# Nanobody substitutions at a histidine-rich site on GEK1

A tryptophan, set on a helix beside a group of histidine-rich loops, marked the binding site on the target, D-aminoacyl-tRNA deacylase (GEK1) from Arabidopsis thaliana. All structures and binding outcomes here were computed, not measured.

Target sequence: MVTLIVATTADPASINPAAALLAMPGWTAGPILPPDIKSFSNKQTRVIQHDRSIVKEDDLDLRWEEATGEVVDEVIFLSRHTAVSNRPALTVHPIGVLHLKDGESPPQGGKPGWAALPSTRIGPWFRLLKKMAEAHGLVPEFEITLEATHHGPITNKPTMFLEIGSTEEYWKRQDAAQVMALLMWEGLGLGGSEEVGKWKSETGKRKVLLGIGGGHYAPRHMDIALKDDIWVGHLLSGYSLPMEDPTQTKTTPGENYIGGNWRQSIKAAFEATKASFPGGEILAHLDHKSFKGWQKKAITEFLAEESINVGKPNDFT

Starting nanobody: EVQLVESGGGLVQPGGSLRLSCAASGFTFSSYEMSWVRQAPGKGLEWVAVIYSGGSETDYVDSVKGRFTISRDNAKKSLYLQMNSLRAEDTAVYYCARISEDFSSGYWGMDVRGQGTLVTVSS

Predicted starting complex, target first:
């Protein structure tokens, strides 16, 4: 079982952290993945480098297994981050395309209504990244943050993205690339230390955050993710929870129907989170400022109907 | 300040052609994936086409494949949409967008800033 790290030569925020990691001890050339993707091996870690958009190369986990016979355990993508604000950032996030309906084509990869299995490492590596960025003098210049679940590519194994943002100047920053490489080196235990963020049957604290609502950078959920020993699943921002205002629609009197894809989004994210954390205690945390009263009531009732437990910040211990 | 200015819309008969343009400023155009989105009367925004930063990789919504071609000129900071074999259902306001991962406004991952350009396909 191997960890697959994916980089693209088309993106300096992708290829530079990969190059920094490959400059560390123990790497050897690996097989060529069809059609012509170079690979490198170190212990149980595989790095591949393609040359296309990072979000458009689907099923690399299955394609690796077909080409090599090695089963992929998880996928880590290295990518640039883009932001309307253009502010510098180092980010970690799960992937999925939860707001689109069947038959719609997602322009940033993935498939409609799908949430990938979230990597179990998202929470632990977010905290480790913050510590490393601070120790290497990148804070406060770079904001260290989670992102809500978004985009592809399609994967079949636990997945996360590691990103450097948010402009070309910062995508090219070699000190940021080095910190991302150190994160992967330490987090995967490649230097001989114990790896970070693997879910095991004997895991002591088992609380898993499912974020509901809020903005793209998950500020309310991030406070919980900063607590020691908290695991992080999917983080659904408001754009993944489209809800039709019942006062603006003509519905049959007496029916409590609220349209939009919000139920499917929550269900898909919950099921993917549950699959990544066998035996984990998943707690849905609502960003209350994100919701009007009618929205909060509907979501709370749906969570109860689906037997999805709600957690307040103090429940994450 | 990021600006996106669309032009080239108009009235055209079914089967006709139009070429839309988008002038970009205020950001490193060549570093961003760019997209066209459209809004038909009374409907929400629909993604139409995307072109990746290198300019050689593109994708389209199924309803326009084979009829529409997205292109870019990074030196002129311009995005284009060649629309051929136009149909009545292509009637919409067309917007230029840069792709952004934060979704603070507009359509999912699409940073729409301009007024758009109206395309009317009618006999």
């Amino acid at each position: 079982m191997v960890t697959l790290i994916v980089a693209t030569t088309a993106d300096p925020a992708s290829i530079n952290p990969a190059a920094a990691l490959l400059a560390m001890p123990g790497w050897t050339a690996g097989p060529i993945l069809p059609p012509d993707i170079k690979s490198f091996s170190n212990k149980q870690t595989r790095v591949i480098q393609h040359d296309r958009s990072i979000v458009k190369e689907d099923d690399l986990d299955l394609r690796w297994e077909e080409a090599t016979g090695e089963v992929v355990d998880e996928v880590i993508f290295l990518s640039r981050h883009t932001a309307v604000s253009n502010r510098p950032a180092l980010t970690v996030h799960p992937i999925g395309v939860l707001h689109l309906k069947d038959g719609e084509s997602p322009p940033q990869g993935g498939k409609p209504g799908w949430a990938a299995l979230p990597s179990t490492r998202i929470g632990p590596w977010f905290r480790l990244l913050k510590k490393m960025a601070e120790a290497h003098g990148l804070v406060p210049e770079f904001e260290i943050t989670l992102e809500a679940t978004h985009h592809g590519p399609i994967t079949n194994k636990p997945t996360m993205f590691l990103e450097i943002g948010s402009t070309e100047e910062y995508w090219k920053r070699q000190d940021a690339a080095q910190v991302m490489a150190l994160l992967m080196w330490e987090g995967l235990g490649l230097g001989g230390s114990e790896e970070v963020g693997k879910w095991k049957s004997e895991t002591g604290k088992r609380k898993v955050l499912l974020g509901i609502g809020g903005g793209h950078y998950a500020p309310r959920h991030m406070d919980i993710a900063l607590k020691d020993d908290i695991w992080v699943g999917h983080l659904l921002s408001g754009y993944s929870l489209p809800m039709e205002d019942p006062t603006q629609t003509k519905t049959t009197p007496g029916e409590n129907y609220i349209g939009g894809n919000w139920r499917q989004s929550i269900k898909a994210a919950f099921e993917a989170t549950k699959a990544s954390f066998p035996g984990g205690e998943i707690l849905a945390h609502l960003d209350h400022k994100s919701f009007k009263g009618w929205q909060k009531k509907a979501i709370t009732e749906f969570l109860a109907e689906e037997s999805i437990n709600v957690g307040k910040p103090n429940d994450f211990t | 300040e990021v600006q996106l200015v669309e032009s080239g819309g108009g009235l055209v008969q079914p089967g006709g052609s139009l070429r839309l343009s988008c002038a970009a400023s205020g950001f490193t155009f060549s570093s961003y994936e760019m997209s066209w989105v459209r809004q038909a009367p009374g409907k929400g925004l629909e993604w139409v086409a995307v072109i990746y930063s290198g300019g050689s990789e593109t994708d389209y919504v199924d309803s326009v494949k084979g009829r529409f071609t997205i292109s870019r000129d990074n030196a002129k900071k311009s995005l284009y949409l060649q629309m051929n074999s136009l149909r009545a259902e292509d009637t919409a306001v067309y917007y230029c967008a840069r792709i952004s991962e934060d979704f603070s406004s507009g359509y999912w991952g699409m940073d729409v800033r301009g007024q758009g350009t109206l395309v009317t396909v009618s006999s």

Residues were numbered sequentially along each chain, without an antibody scheme. In the starting model, the binder's CDR1 met target W171, R80 and E168, its CDR2 paired acidic side chains with target R52 and K56, and its CDR3 reached among the histidines.

## 1. R98→F

Binder R98, at the base of CDR3, only grazed target A83, V84 and N86. With phenylalanine there, the design was predicted to bind more weakly and was dropped. No reliable pose emerged, so contacts could not explain the loss; the arginine may have supported the loop's shape.

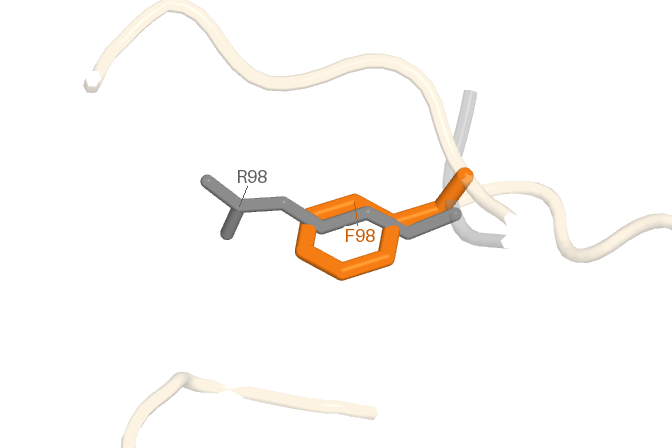
Close-up of R98→F, with the old side chain gray, the new one orange, and blue reserved for target residues in views that include them. Here and below, any dashes link polar atoms that lie close in one sampled model; the text follows the consensus of the predictions, so the two can differ.

## 2. E101→Y

In CDR3, E101 hydrogen-bonded to target H81 and H151 and, through its backbone, to T82 and H216, although it lay near the target's like-charged E147 and E163. The tyrosine design came out behind in the prediction, and glutamate stayed. Its placement was uncertain, perhaps because a bulky neutral ring suited the histidine cluster poorly.

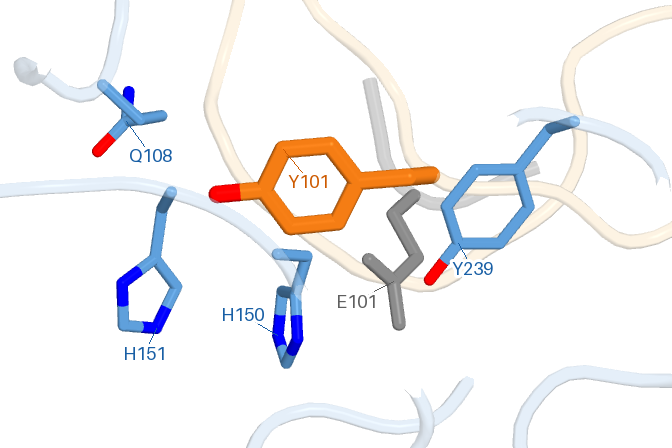
E101→Y, shown with target Q108, H150, H151 and Y239.

## 3. S104→D

CDR3 residue S104 had no lasting contact with the target. The aspartate design was expected to be a stronger binder and became the running best. D104 lay against target G215 and H216 and hydrogen-bonded to the H216 backbone, while binder S100 gained a bond to the target's T82 backbone. The carboxylate probably gave the loop an extra anchor.

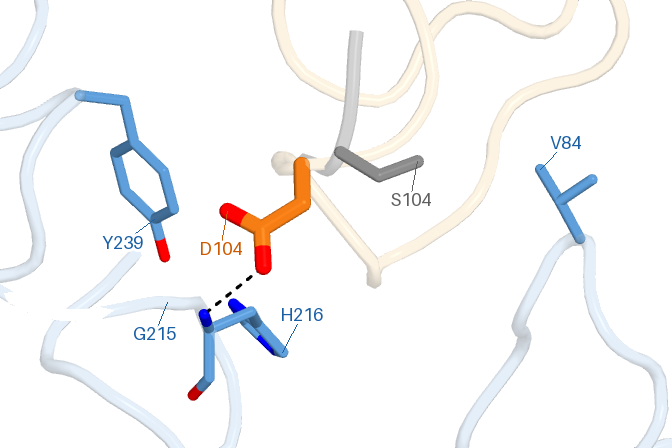
S104→D, shown with target V84, G215, H216 and Y239.

## 4. S100→Q, E101→N

Binder S100 bonded to the backbone of target T82 and V84, and its neighbour E101 engaged the histidines. This design was far inferior by the score and was discarded. It had no dependable pose. Crowding at position 100 or loss of charge at 101 could have been responsible.

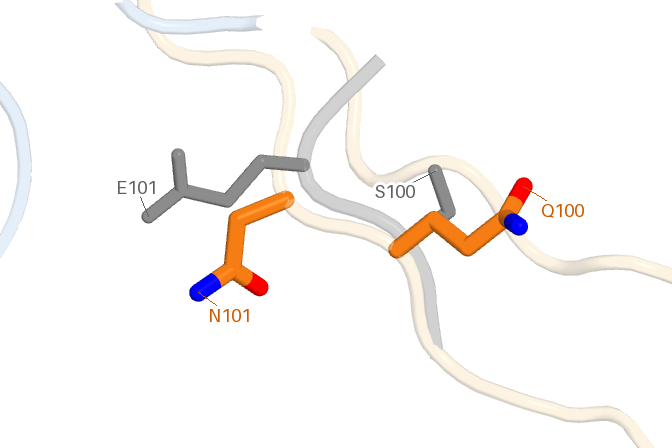
Close-up of E101→N and S100→Q.

## 5. F103→W, W108→Y, G109→Y

Within CDR3, F103 rested against target H99, Q108, H150 and Y239, W108 touched target H99 and L100, and G109 had no regular partner. A much poorer predicted binder resulted, leaving the running best unchanged. The complex was unresolved. Replacing a flexible glycine may have distorted the loop, but that substitution was not isolated.

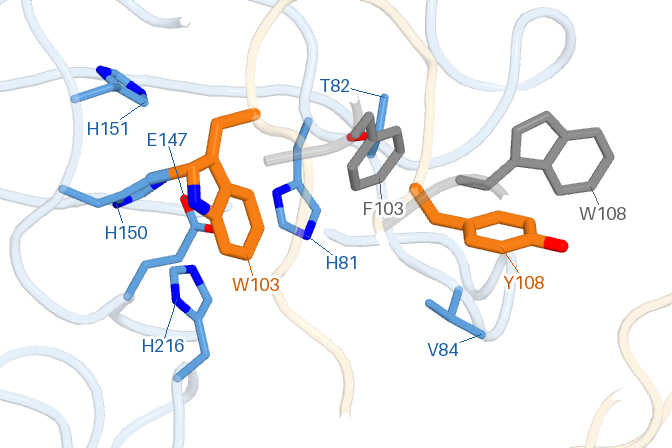
F103→W and W108→Y, with target residues including H81, H150, H151 and H216.

## 6. I99→S, E101→H

Binder I99 leaned on target Q108, while E101 bonded to target H81 and H151. The pair fell far behind in the prediction and was not kept. With no trustworthy pose, lost hydrophobic bulk and lost charge both remained possible causes.

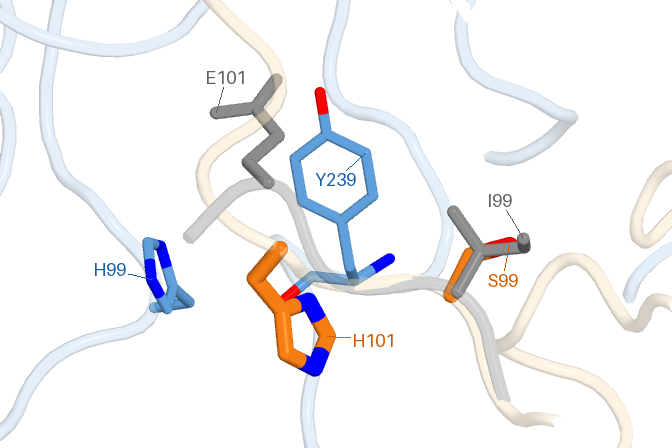
E101→H and I99→S, shown with target H99 and Y239.

## 7. F103→Y, W108→Y

The binder's F103 and W108 shared the patch around target H99. With tyrosine at both positions, the design was predicted to bind more tightly and became the running best. Y103 hydrogen-bonded to target Q108 while staying against H150 and Y239, and binder Y108 contacted target H99 and Y239. Rings bearing a polar group plausibly suited this partly polar surface.

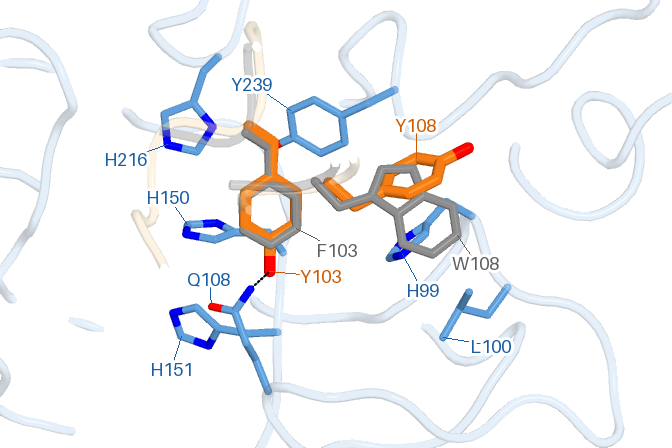
F103→Y and W108→Y, with target residues including H99, Q108, H150 and Y239.

## 8. Y103→F, D104→E

Binder Y103 bonded to target Q108, and D104 fitted against target G215 and H216. The design was expected to be a weaker binder, so both old residues stayed. F103 lacked the Q108 bond, and the longer E104 kept its bond to the H216 backbone but lost the close packing. Either loss could have mattered.

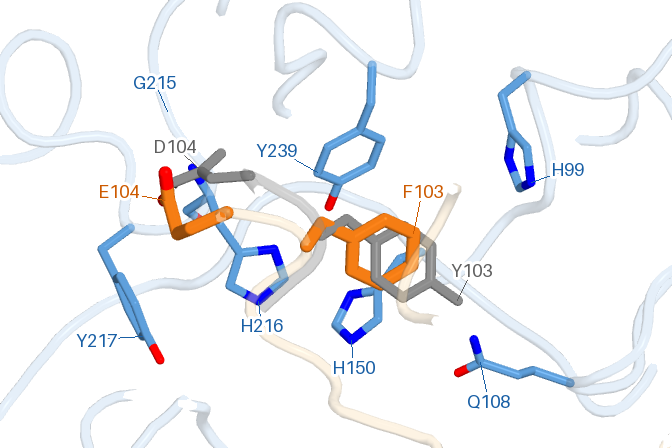
Y103→F and D104→E, with target residues including Q108, G215, H216 and Y239.

## 9. S31→D, S53→D, E101→S

Binder S31 in CDR1 contacted target R80 and W171, binder S53 in CDR2 skimmed R80, and the E101 backbone held target T82 and H216. Predicted binding was far weaker, and the design was set aside. No clear pose was available to explain why, though once again a loss accompanied removal of E101.

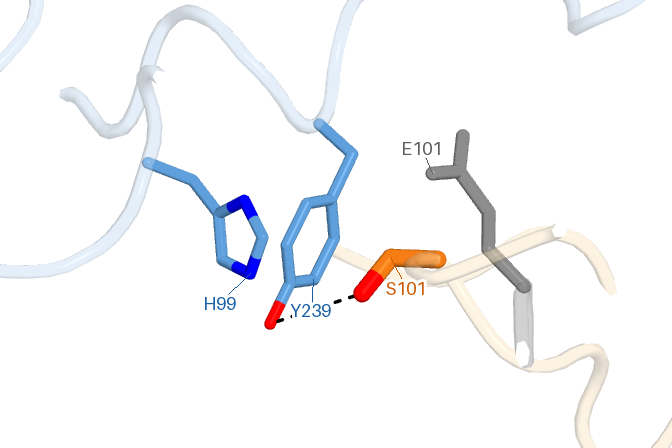
E101→S, shown with target H99 and Y239.

## 10. S30→D, Y103→W, S105→T

On the binder, S30 in CDR1 had no stable contact, Y103 bonded to target Q108, and S105 in CDR3 brushed target V84. The design came out about level in the prediction and was not adopted. W103 exchanged the hydrogen bond for contact with target H99, while D30 and T105 added nothing. Elsewhere, new hydrogen bonds may have offset the lost salt bridge between binder E57 and target R52.

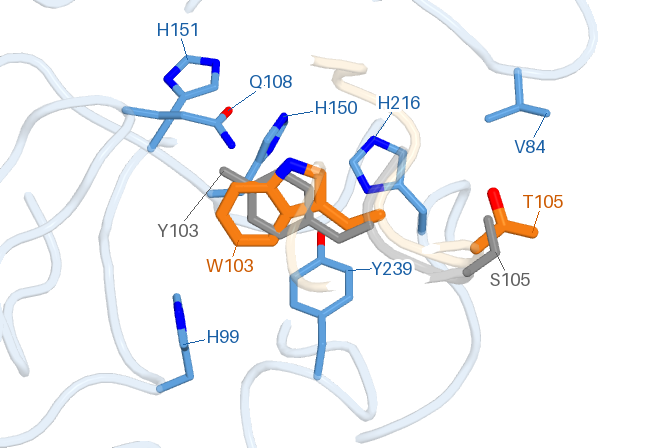
Y103→W and S105→T, with target residues including V84, H99, Q108 and Y239.

## 11. I99→M, S100→T, M110→F

In CDR3, I99 touched target Q108, S100 bonded to the target's V84 backbone, and M110 lay on target P107. Superior by the score, this design became the running best. M99 and F110 kept the same partners, while T100 traded the bond for packing against target T82 and A83. Threonine's added methyl may have improved the fit, but no substitution could be credited alone.

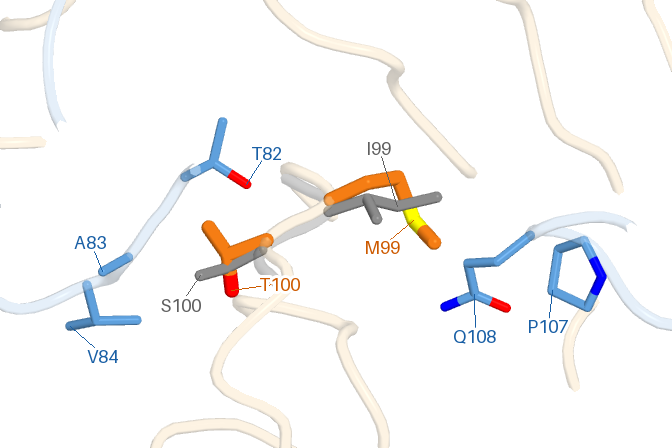
S100→T and I99→M, shown with target T82, A83, V84, P107 and Q108.

## 12. Y32→V, D102→S, Y108→H

Y32 in CDR1 touched target T82 and W171. In CDR3, D102 nestled among target A83, V84, H216 and Y217, and Y108 met target H99 and Y239. The result was a far poorer predicted binder and was dropped. Its pose was uncertain; shrinking these side chains together probably removed too much contact surface.

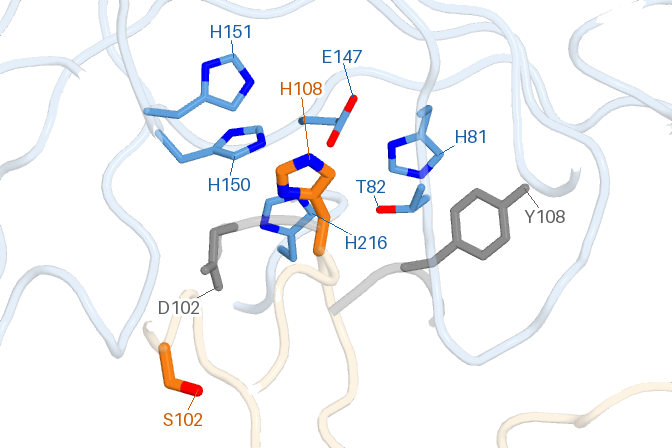
Y108→H and D102→S, with target residues including H81, T82, H150 and H216.

## 13. S35→N, Y103→W, F110→M

Binder S35 in CDR1 had no steady partner, Y103 lay against target Q108, H150 and Y239, and F110 touched target P107. The design came out ahead in the prediction and was carried forward. W103 also reached target H99, M110 retained P107, and N35 grazed that proline. The broader ring may have helped, although earlier combinations containing W103 had brought no gain.

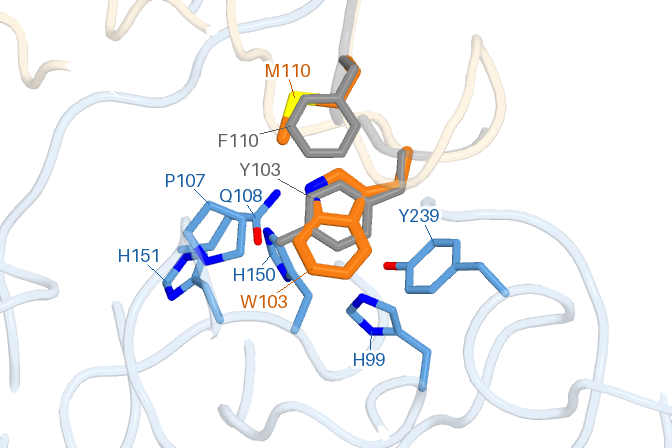
Y103→W and F110→M, with target residues including H99, P107, Q108 and Y239.

## 14. M99→F, E101→R, W103→H, Y108→H

Binder M99 contacted target P107 and Q108, E101 bonded to target H81, and W103 and Y108 shared target H99 and Y239. The design was expected to be a much weaker binder and was discarded. No pose was convincing. Nearby target E147 and E163 might have welcomed arginine, but its bulk or the other substitutions could have outweighed any attraction.

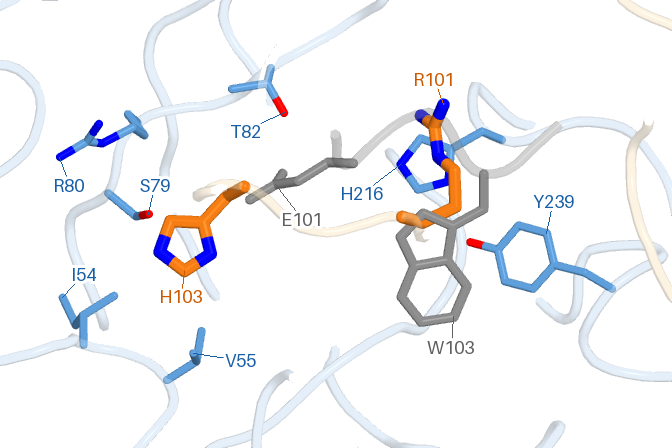
E101→R and W103→H, with target residues including R80, T82, H216 and Y239.

## 15. S31→N, N35→S, S53→V, S56→K, S105→F

On the binder, S31 contacted target R80 and W171, and S105 touched target V84. Binder N35 and S53 skimmed target P107 and R80 respectively, while S56 in CDR2 had no lasting partner. Predicted to bind slightly more tightly, the design became the running best. N31 added a hydrogen bond to target E168, and F105 lay on V84. Either might explain the small gain, since the other new residues made little or no contact.

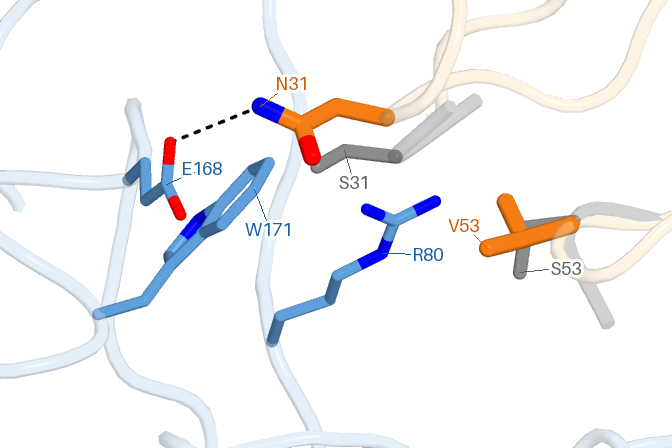
S31→N and S53→V, shown with target R80, E168 and W171.

## 16. V53→T, F105→Y

Binder V53 lightly touched target R80, and F105 rested on target V84. The design was roughly equal by the score, and the running best stood. Both contacts persisted, suggesting that the added hydroxyls found no useful partners.

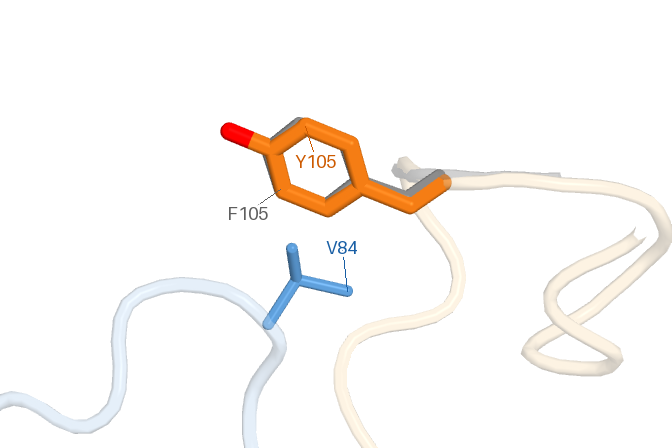
F105→Y, shown with target V84.

## 17. N31→R

Binder N31 bonded to target E168, leaned on W171 and held R80 through its own backbone. Arginine gave a comparable predicted binder, so asparagine stayed. R31 formed a salt bridge with E168 but also approached target K172, whose positive charge may have cancelled the benefit.

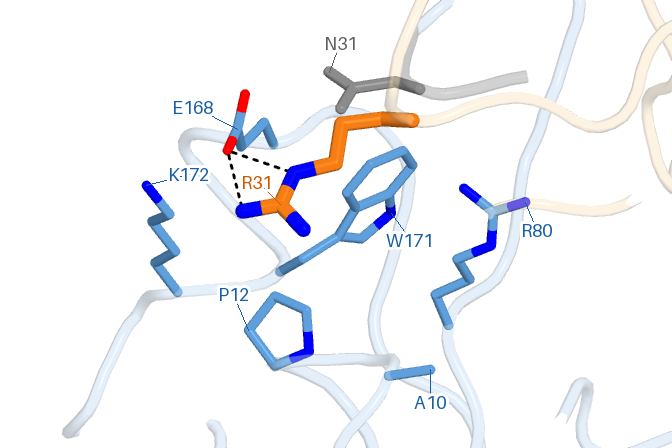
N31→R, with target residues including R80, E168, W171 and K172.

## 18. V53→T, K56→Q, F105→Y

Binder V53 grazed target R80, binder K56 had no stable contact, and F105 touched target V84. The design came out far behind in the prediction and was not kept. It lacked a reliable pose. Only K56→Q separated it from design 16, implicating that substitution in this background, though the contacts offered no explanation.

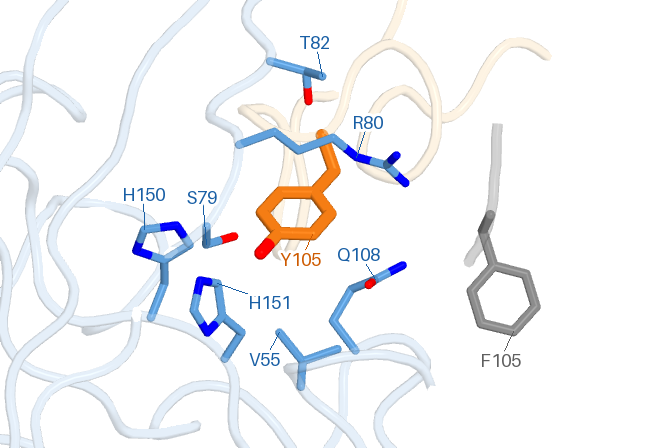
F105→Y, with target residues including R80, T82, Q108 and H150.

## The final design and what the predictions favored

Design 15 was the overall best, predicted to bind far more tightly than the start, with a confidently modelled interface. It carried S31→N, S53→V, S56→K, I99→M, S100→T, F103→W, S104→D, S105→F and W108→Y.

Final sequence: EVQLVESGGGLVQPGGSLRLSCAASGFTFSNYEMSWVRQAPGKGLEWVAVIYVGGKETDYVDSVKGRFTISRDNAKKSLYLQMNSLRAEDTAVYYCARMTEDWDFGYYGMDVRGQGTLVTVSS

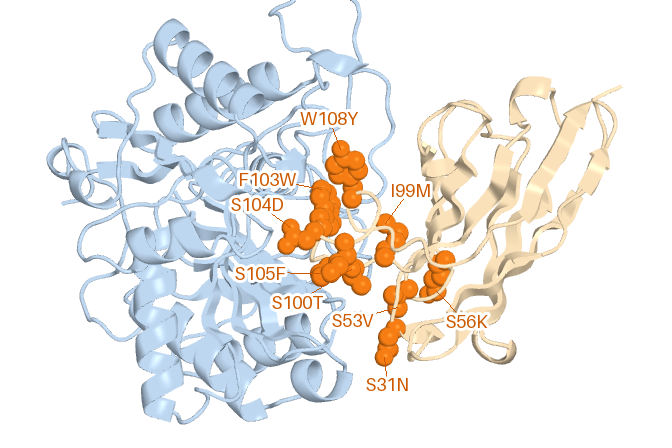
The whole final complex, with the target pale blue, the binder pale orange, and side chains that differ from the start as orange spheres.

The predictions favored a CDR3 combining acidic anchors with aromatic packing. The anchors were E101 among the target's histidines, D102 between target V84 and Y217, and D104 at the target's H216 backbone, the only substitution to improve the prediction when made alone. Tryptophan or tyrosine at binder position 103 and tyrosine at 108 suited the patch around target H99 and Y239. Compact T100 fitted against target T82 and A83, and hydrophobic residues at binder positions 99 and 110 covered target Q108 and P107.

Outside CDR3, binder position 31 accepted polar partners for target E168. Binder E33, E57 and D59 formed salt bridges with target R80, R52 and K56 respectively, though they were never varied.

The predictions disfavored every design that replaced E101, despite its acidic neighbours, as well as combinations that shrank several contacting side chains or put a ring at G109. They also argued for caution with binder R98 and K56, where little direct contact did not make a residue safe to change.